User: An arginine on a helix of the target, the TnpV protein from Bacillota, sits against two glutamates, a serine and a phenylalanine of a 94-residue minibinder.

The target sequence is: MELNFIKCGDYYVPDIKLKETNIRLGKWGRMRKEYLRLAQPITFSEMVLSETLYEHCAEIEETAKKRLEIIIPQLAKAYGVTEQLKAENQIEWVRQMNACVAQAEETIKGELIYC

The starting binder is: GSSMYIYFLTYKKDPKTGKPVLVRLQIFPSYEEALESVESVLKRVDEPGMLRIFLKQRKKDGSYSRIFKSVKDLSVESIKETLKEIYDEYEALQ

Predicted complex (target, then binder):
Amino acid sequence: MELNFIKCGDYYVPDIKLKETNIRLGKWGRMRKEYLRLAQPITFSEMVLSETLYEHCAEIEETAKKRLEIIIPQLAKAYGVTEQLKAENQIEWVRQMNACVAQAEETIKGELIYC
Amino acid sequence: GSSMYIYFLTYKKDPKTGKPVLVRLQIFPSYEEALESVESVLKRVDEPGMLRIFLKQRKKDGSYSRIFKSVKDLSVESIKETLKEIYDEYEALQ
């Protein structure tokens, strides 16, 4: 990006003109944005300047949602979290399903959010 | 539409000219994100230098609001105080 400057006293200040975005992020997109802001501040600022921040976070959000739709059923199958278990012991089914979701979300964090 | 951005600008004096030269730029699209990032901004200041905060807003009529202030001390408290002063001034112009 080419930067233009304006003078404020003895200081040259970048004259950057950026668009307002209408993209709304869900929890995964917001989590990615927060990670970039705190852990990769140079990357964050570059994405603000190039107007790609919200597009990137929206792509991460969509990818996270799609992967969860795949990973959660795979974990449920691997751990025996079935409709039969639900019928026989609903409390155990809920406990095991919550564990599957939690594990899937940790995978998403490691693969998509915190990298 | 309107847009508002907060810039953390780190300057150092050029030893040949004595003029301040911009050496780091960090940009935040909201006051809340800028406020939450003050500790990270402070960690990225590698040497004693002049940190300044600049708020720029493009209004719906195409004109701009600009507020530029120096930070008195390189501390979280001083940076947050300066940031709040800039944001309060910005809100007063709305």

How should I judge mutations to this binder?

Advisor: Compare each design with the reference, the best design so far, from which it is made. Every structure and outcome here, including the contacts of that arginine, Arg37, is a computed prediction rather than a measurement.

User: Binder Leu22, on strand 2, rests on target Pro14, while Ile86, on helix 2, has no stable contact. Tell me plainly whether Leu22 to Phe with Ile86 to Ala helps or harms binding.

Advisor: It helps predicted binding, and this design becomes the reference. Phe22 keeps Pro14 and also reaches target Phe5. The larger ring plausibly covers more nonpolar surface, though neither mutation is tested alone.

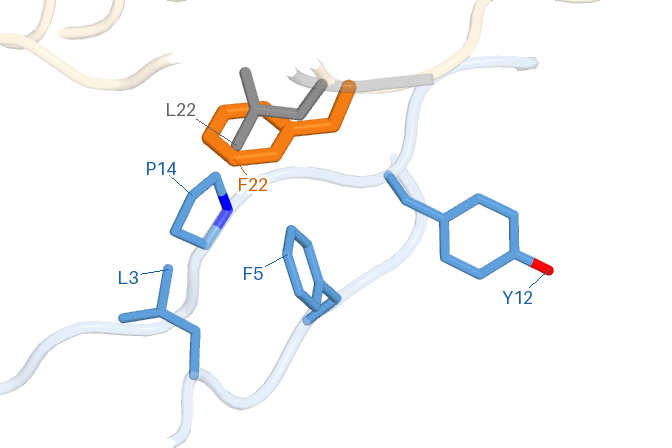
Leu22 to Phe near target Phe5 and Pro14, with the old side chain gray, the new one orange and target residues blue. In every panel, a dashed line is a polar contact in that particular model; a bond that most other predictions lack is treated as absent in the text.

User: Binder Ile27, on strand 2, touches target Ser45, Val48 and Leu49, and its backbone hydrogen-bonds to Ser45. What happens if we go with Ile27 to Ser?

Advisor: Predicted binding gets much weaker, with no reliable placement of the binder. Serine is probably too small and polar for this greasy helix surface.

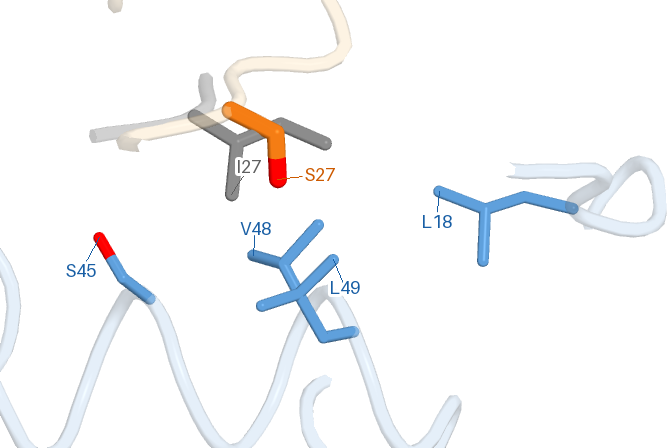
Ile27 to Ser, overlaid on the reference pose, near target Ser45, Val48 and Leu49.

User: Binder Tyr7, on strand 1, lies against target Ile16. Does Tyr7 to Gln hurt binding?

Advisor: Yes, it hurts predicted binding badly. No convincing complex forms, which suggests that this reference depends on the ring's packing.

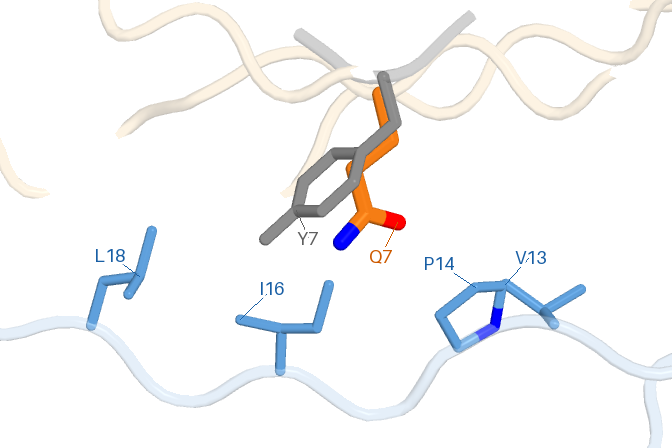
Tyr7 to Gln, overlaid on the reference pose, near target Pro14 and Ile16.

User: On strand 1, binder Tyr5 touches target Leu18 and Val48, and binder Tyr11 touches the target's own Tyr11. They hydrogen-bond to the target backbone at Lys19 and Tyr12, respectively. True or false: Tyr5 to Lys with Tyr11 to Phe weakens binding.

Advisor: True, it is predicted to become far weaker, leaving the pose uncertain. A charge beside nonpolar residues, the missing hydroxyls, or both could be responsible.

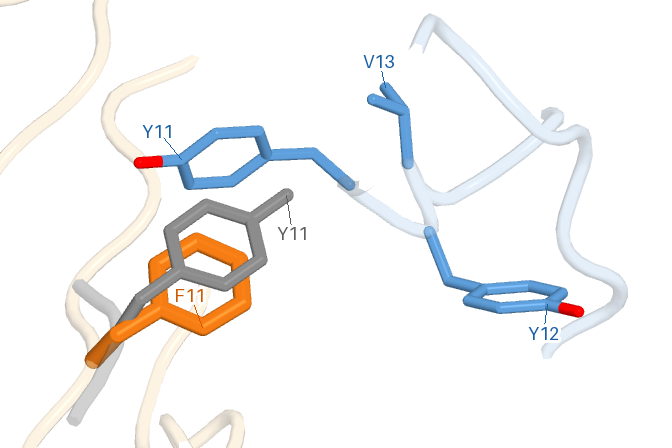
Tyr11 to Phe, overlaid on the reference pose, near target Tyr11 and Tyr12.

User: Take the binder tyrosines on target Leu18 and Ile16 together. Does Tyr5 to Phe with Tyr7 to Gln bind less or more avidly than the reference?

Advisor: Much less avidly, by prediction, and without a settled pose. Gln7 alone already does this to the same reference, so we learn little about binder Phe5.

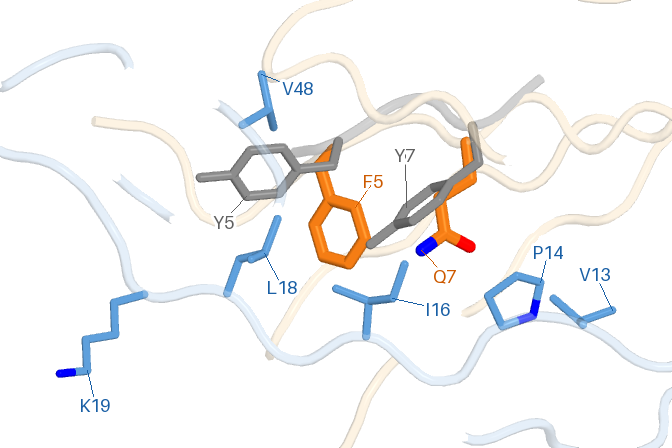
Tyr5 to Phe and Tyr7 to Gln, overlaid on the reference pose, near target Ile16, Leu18 and Val48.

User: Binder Glu33, on helix 1, forms salt bridges with target Lys33 and Arg37. Is the binder improved by Glu33 to Ile?

Advisor: It appears not; modelled binding worsens sharply, and no clear docking emerges. Isoleucine cannot pair with those positive charges, which is the likely cost.

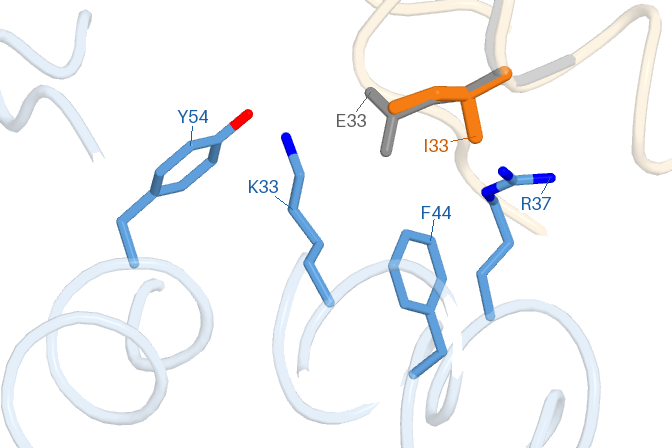
Glu33 to Ile, overlaid on the reference pose, near target Lys33 and Arg37.

User: Binder Phe54, on strand 3, covers target Val13, as Tyr7 covers Ile16. Does Tyr7 to Gln with Phe54 to Leu help or harm?

Advisor: It greatly harms predicted binding, and the binder finds no dependable position. Leu54 does not rescue Gln7, but its own effect is hidden.

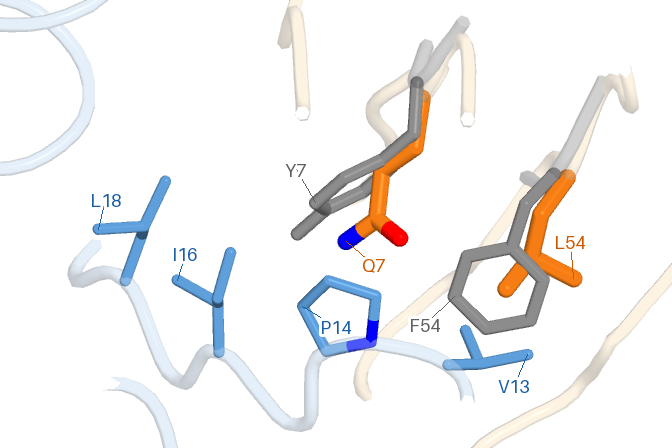
Tyr7 to Gln and Phe54 to Leu, overlaid on the reference pose, near target Val13 and Ile16.

User: Binder Lys56, on strand 3, pairs with target Asp15 and hydrogen-bonds to the backbone of Ile16. What happens with Lys56 to Glu?

Advisor: Computed binding gets far weaker, and the arrangement is unresolved. The reversed charge probably repels Asp15.

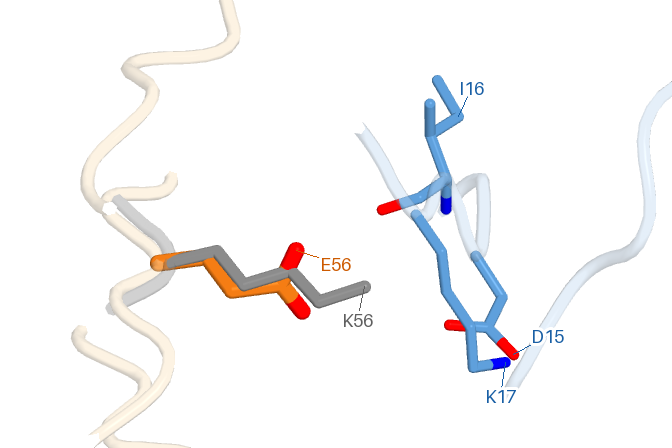
Lys56 to Glu, overlaid on the reference pose, near target Asp15 and Ile16.

User: The reference still has that salt bridge, and binder Tyr5's bond to target Lys19. Does Tyr5 to Phe with Lys56 to Ser hurt?

Advisor: No, it helps predicted binding, and both mutations enter the reference. Binder Phe5 keeps Leu18 and Val48 without the hydrogen bond, while Ser56 makes no lasting contact. Binder Arg66 now pairs with Asp15, Tyr64 meets target Lys17, and Ser2 bonds with target Thr21, backbone to backbone. These contacts may outweigh the losses, though neither mutation can claim the credit alone.

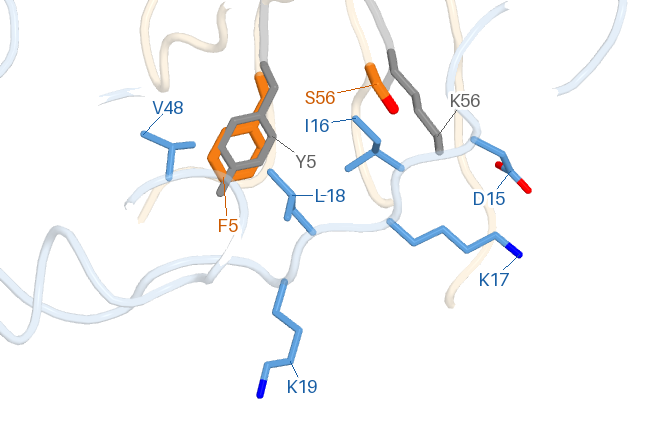
Tyr5 to Phe and Lys56 to Ser near target Asp15, Leu18 and Val48.

User: Binder Phe5 now sits on target Leu18 and Val48. True or false: Phe5 to Gln makes a weaker binder.

Advisor: True, much weaker in the prediction. Gln5 retains Leu18 but loses Val48, and binder Ser2's backbone bond disappears. Since tyrosine and phenylalanine both serve here, the ring seems to be what matters.

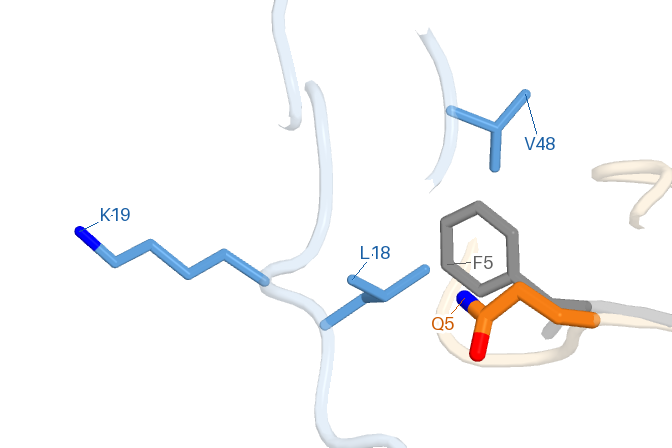
Phe5 to Gln near target Leu18 and Val48.

User: Binder Gln26, on strand 2, only grazes target Pro41 and Ser45. Does the Gln26 to Thr design bind less or more avidly?

Advisor: Far less avidly, as modelled. Yet Thr26 settles against Ser45 and other binder residues gain contacts, so the contacts do not explain the drop.

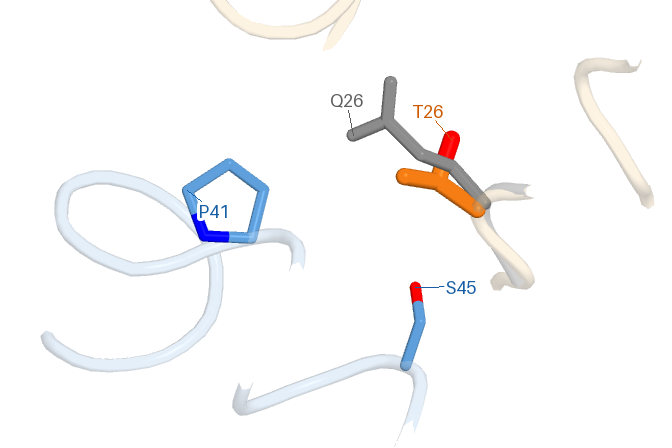
Gln26 to Thr near target Pro41 and Ser45.

User: Binder Ser2, in a loop, bonds with target Thr21, and Phe22 touches target Phe5 and Pro14. Is the binder improved by Ser2 to Tyr with Phe22 to Val?

Advisor: It appears not; predicted binding barely shifts, so the reference stays. Tyr2 trades the backbone bond for target Leu18, Val48 and Tyr54, while Val22 loses Pro14. Gains and losses may cancel.

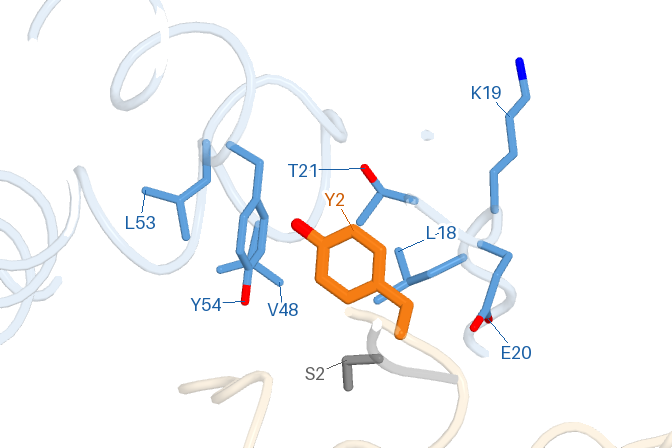
Ser2 to Tyr near target Leu18, Thr21, Val48 and Tyr54.

User: Binder Tyr11 lies against target Tyr11 and Tyr12, bonding to the latter's backbone. Tell me whether Tyr11 to Phe alone helps or harms.

Advisor: It harms predicted binding. Phe11 holds no stable contact, and nearby binder Pro20 loses target Asp10 and Tyr11. The hydroxyl probably anchors this edge of the interface.

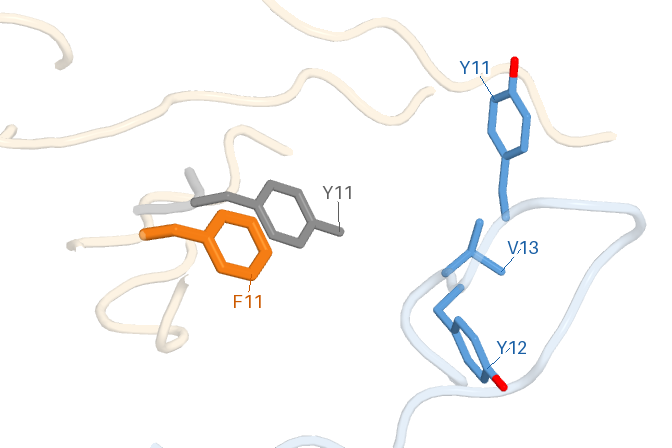
Tyr11 to Phe near target Tyr11, Tyr12 and Val13.

User: Binder Ile27 rests on target Val48 and Leu49, while Arg58, on strand 3, just brushes target Leu18 and Lys19. What happens with Ile27 to Phe plus Arg58 to Ile?

Advisor: Expected binding falls steeply, with no trustworthy pose. The ring may crowd the target helix, but Ile58 could also contribute.

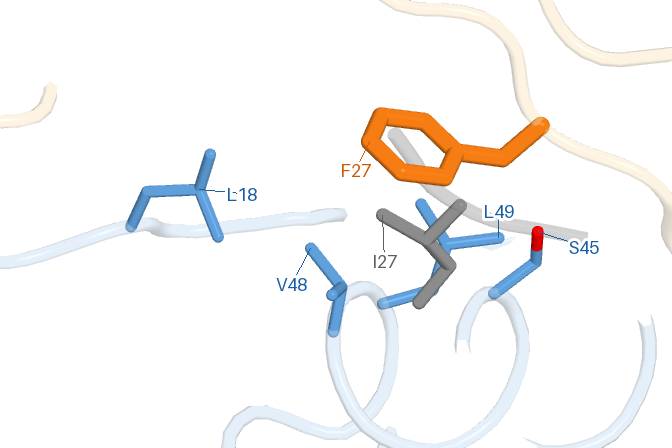
Ile27 to Phe near target Ser45, Val48 and Leu49.

User: Binder Glu33 bridges target Lys33 and Arg37, and Phe68, on strand 4, touches target Val13. Does Glu33 to Trp with Phe68 to Val hurt?

Advisor: Yes, severely in the prediction, and the complex is poorly defined. Losing the negative charge would fit the isoleucine result at binder position 33, although shrinking Phe68 may matter too.

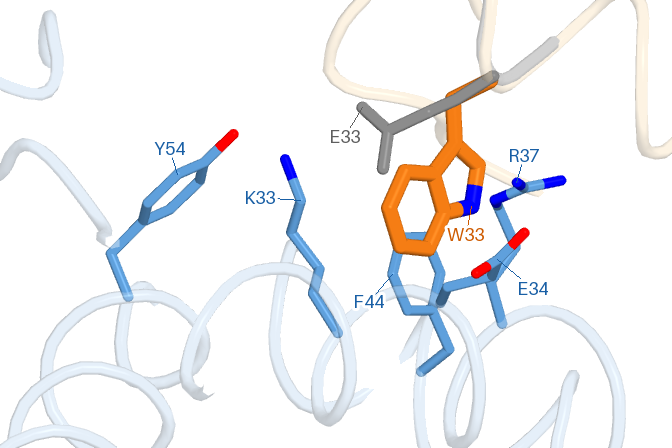
Glu33 to Trp, overlaid on the reference pose, near target Lys33 and Arg37.

User: Binder Pro29, in a loop, meets target Phe44, and Phe68 still meets Val13. True or false: Pro29 to Trp with Phe68 to Lys weakens binding.

Advisor: True, computed binding becomes far weaker, with no firm placement. Bulk in the loop or a charge beside Val13 could each be disruptive.

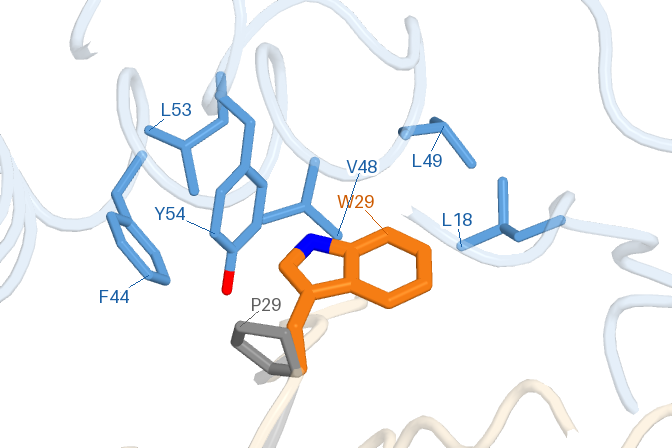
Pro29 to Trp, overlaid on the reference pose, near target Phe44 and Val48.

User: Binder Ser2 and Tyr11 bond to the target backbone at Thr21 and Tyr12. Does Ser2 to Asp with Tyr11 to Phe bind less or more avidly?

Advisor: Much less avidly, by prediction. Asp2 only skims target Glu20 and Thr21, and Phe11 hardly reaches Tyr12. The drop exceeds that for Phe11 alone, perhaps because Asp2 loses the backbone bond and sits near a like charge.

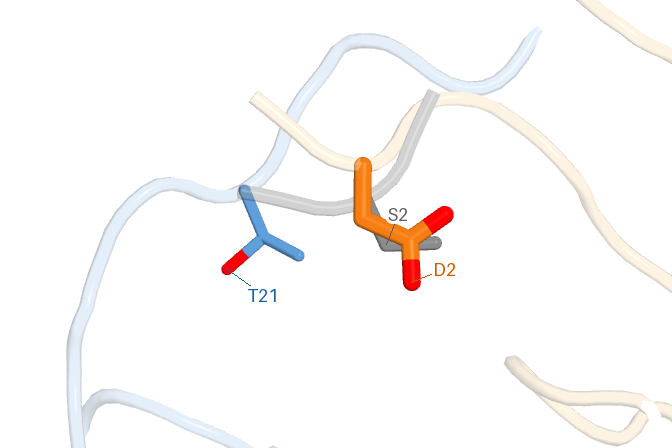
Ser2 to Asp near target Thr21.

User: Binder Phe28, on strand 2, presses against target Arg37 and Phe44, while Arg58 lies at the fringe by target Leu18 and Lys19. Is the binder improved by Phe28 to Ser with Arg58 to Lys?

Advisor: It appears not; predicted binding worsens greatly, and the docking is uncertain. Losing the ring seems a likelier cause than exchanging two positive residues, but neither is isolated.

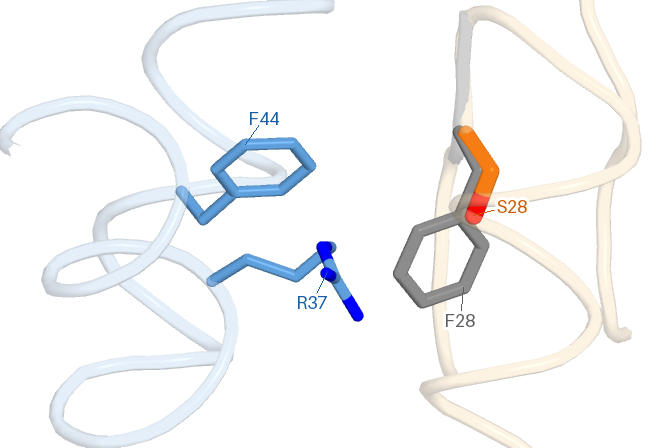
Phe28 to Ser, overlaid on the reference pose, near target Arg37 and Phe44.

User: Binder Tyr7 still lies against target Ile16. Tell me plainly whether Tyr7 to Gln helps or harms the present reference.

Advisor: It helps predicted binding and is carried forward. Gln7 keeps Ile16 and hydrogen-bonds to the backbone of target Pro14. Binder Phe5 trades Val48 for Ile16, Tyr64 bonds to the backbone of target Leu18, and Ser2 loses its bond. The earlier design pairing Phe5 with Gln7 differs from this one only in having Lys56, so Ser56 is what makes the glutamine acceptable. Perhaps removing the lysine lets the target loop settle differently.

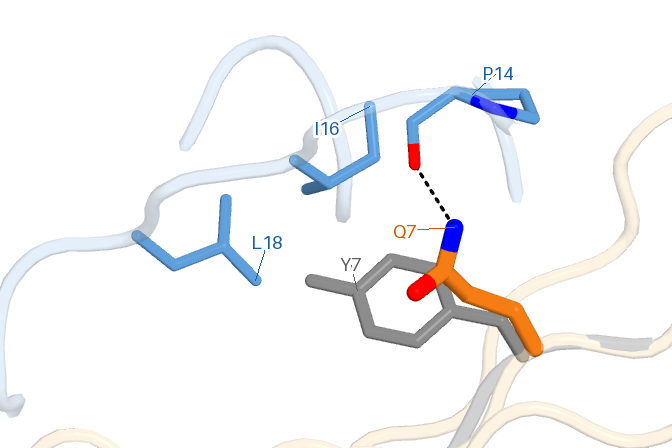
Tyr7 to Gln near target Pro14, Ile16 and Leu18.

User: Which design is best overall?

Advisor: That one, carrying Tyr5 to Phe, Tyr7 to Gln, Leu22 to Phe, Lys56 to Ser and Ile86 to Ala. It is predicted to bind far better than the start, with a confidently modelled interface.

Its sequence is: GSSMFIQFLTYKKDPKTGKPVFVRLQIFPSYEEALESVESVLKRVDEPGMLRIFLSQRKKDGSYSRIFKSVKDLSVESIKETLKEAYDEYEALQ

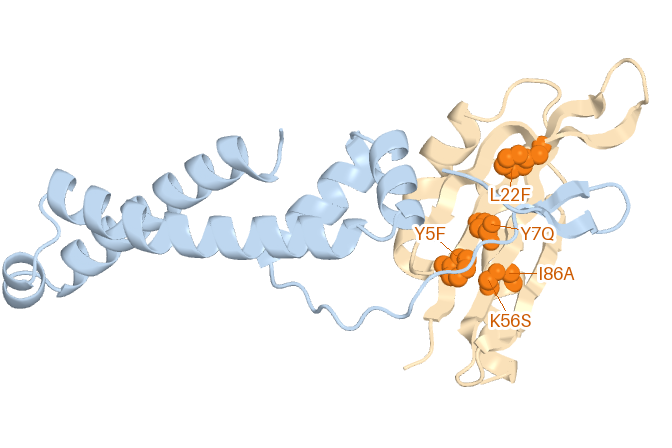
The final complex, with the target pale blue, the binder pale orange and side chains that differ from the start as orange spheres.

User: What does this target want from a binder?

Advisor: Along the target's stretch from Tyr11 to Leu18, the predictions favor nonpolar packing combined with hydrogen bonds to its backbone. On the binder, that means an aromatic ring at position 5, tyrosine with its hydroxyl at 11, and glutamine at 7 when 56 is serine, but tyrosine at 7 when 56 is lysine. Against the target's helices, they favor isoleucine at 27 for Val48 and Leu49, and glutamate at 33 for Lys33 and Arg37. Binder Phe22, Phe28, Pro29 and Phe68 look worth keeping, though that evidence comes from paired mutations.

They disfavor a negative charge facing target Asp15, polar replacements at binder positions 5 and 27, and, for unclear reasons, threonine at 26. They also favor judging each side chain with its neighbors, since a mutation that lowers predicted binding in one design can raise it in another.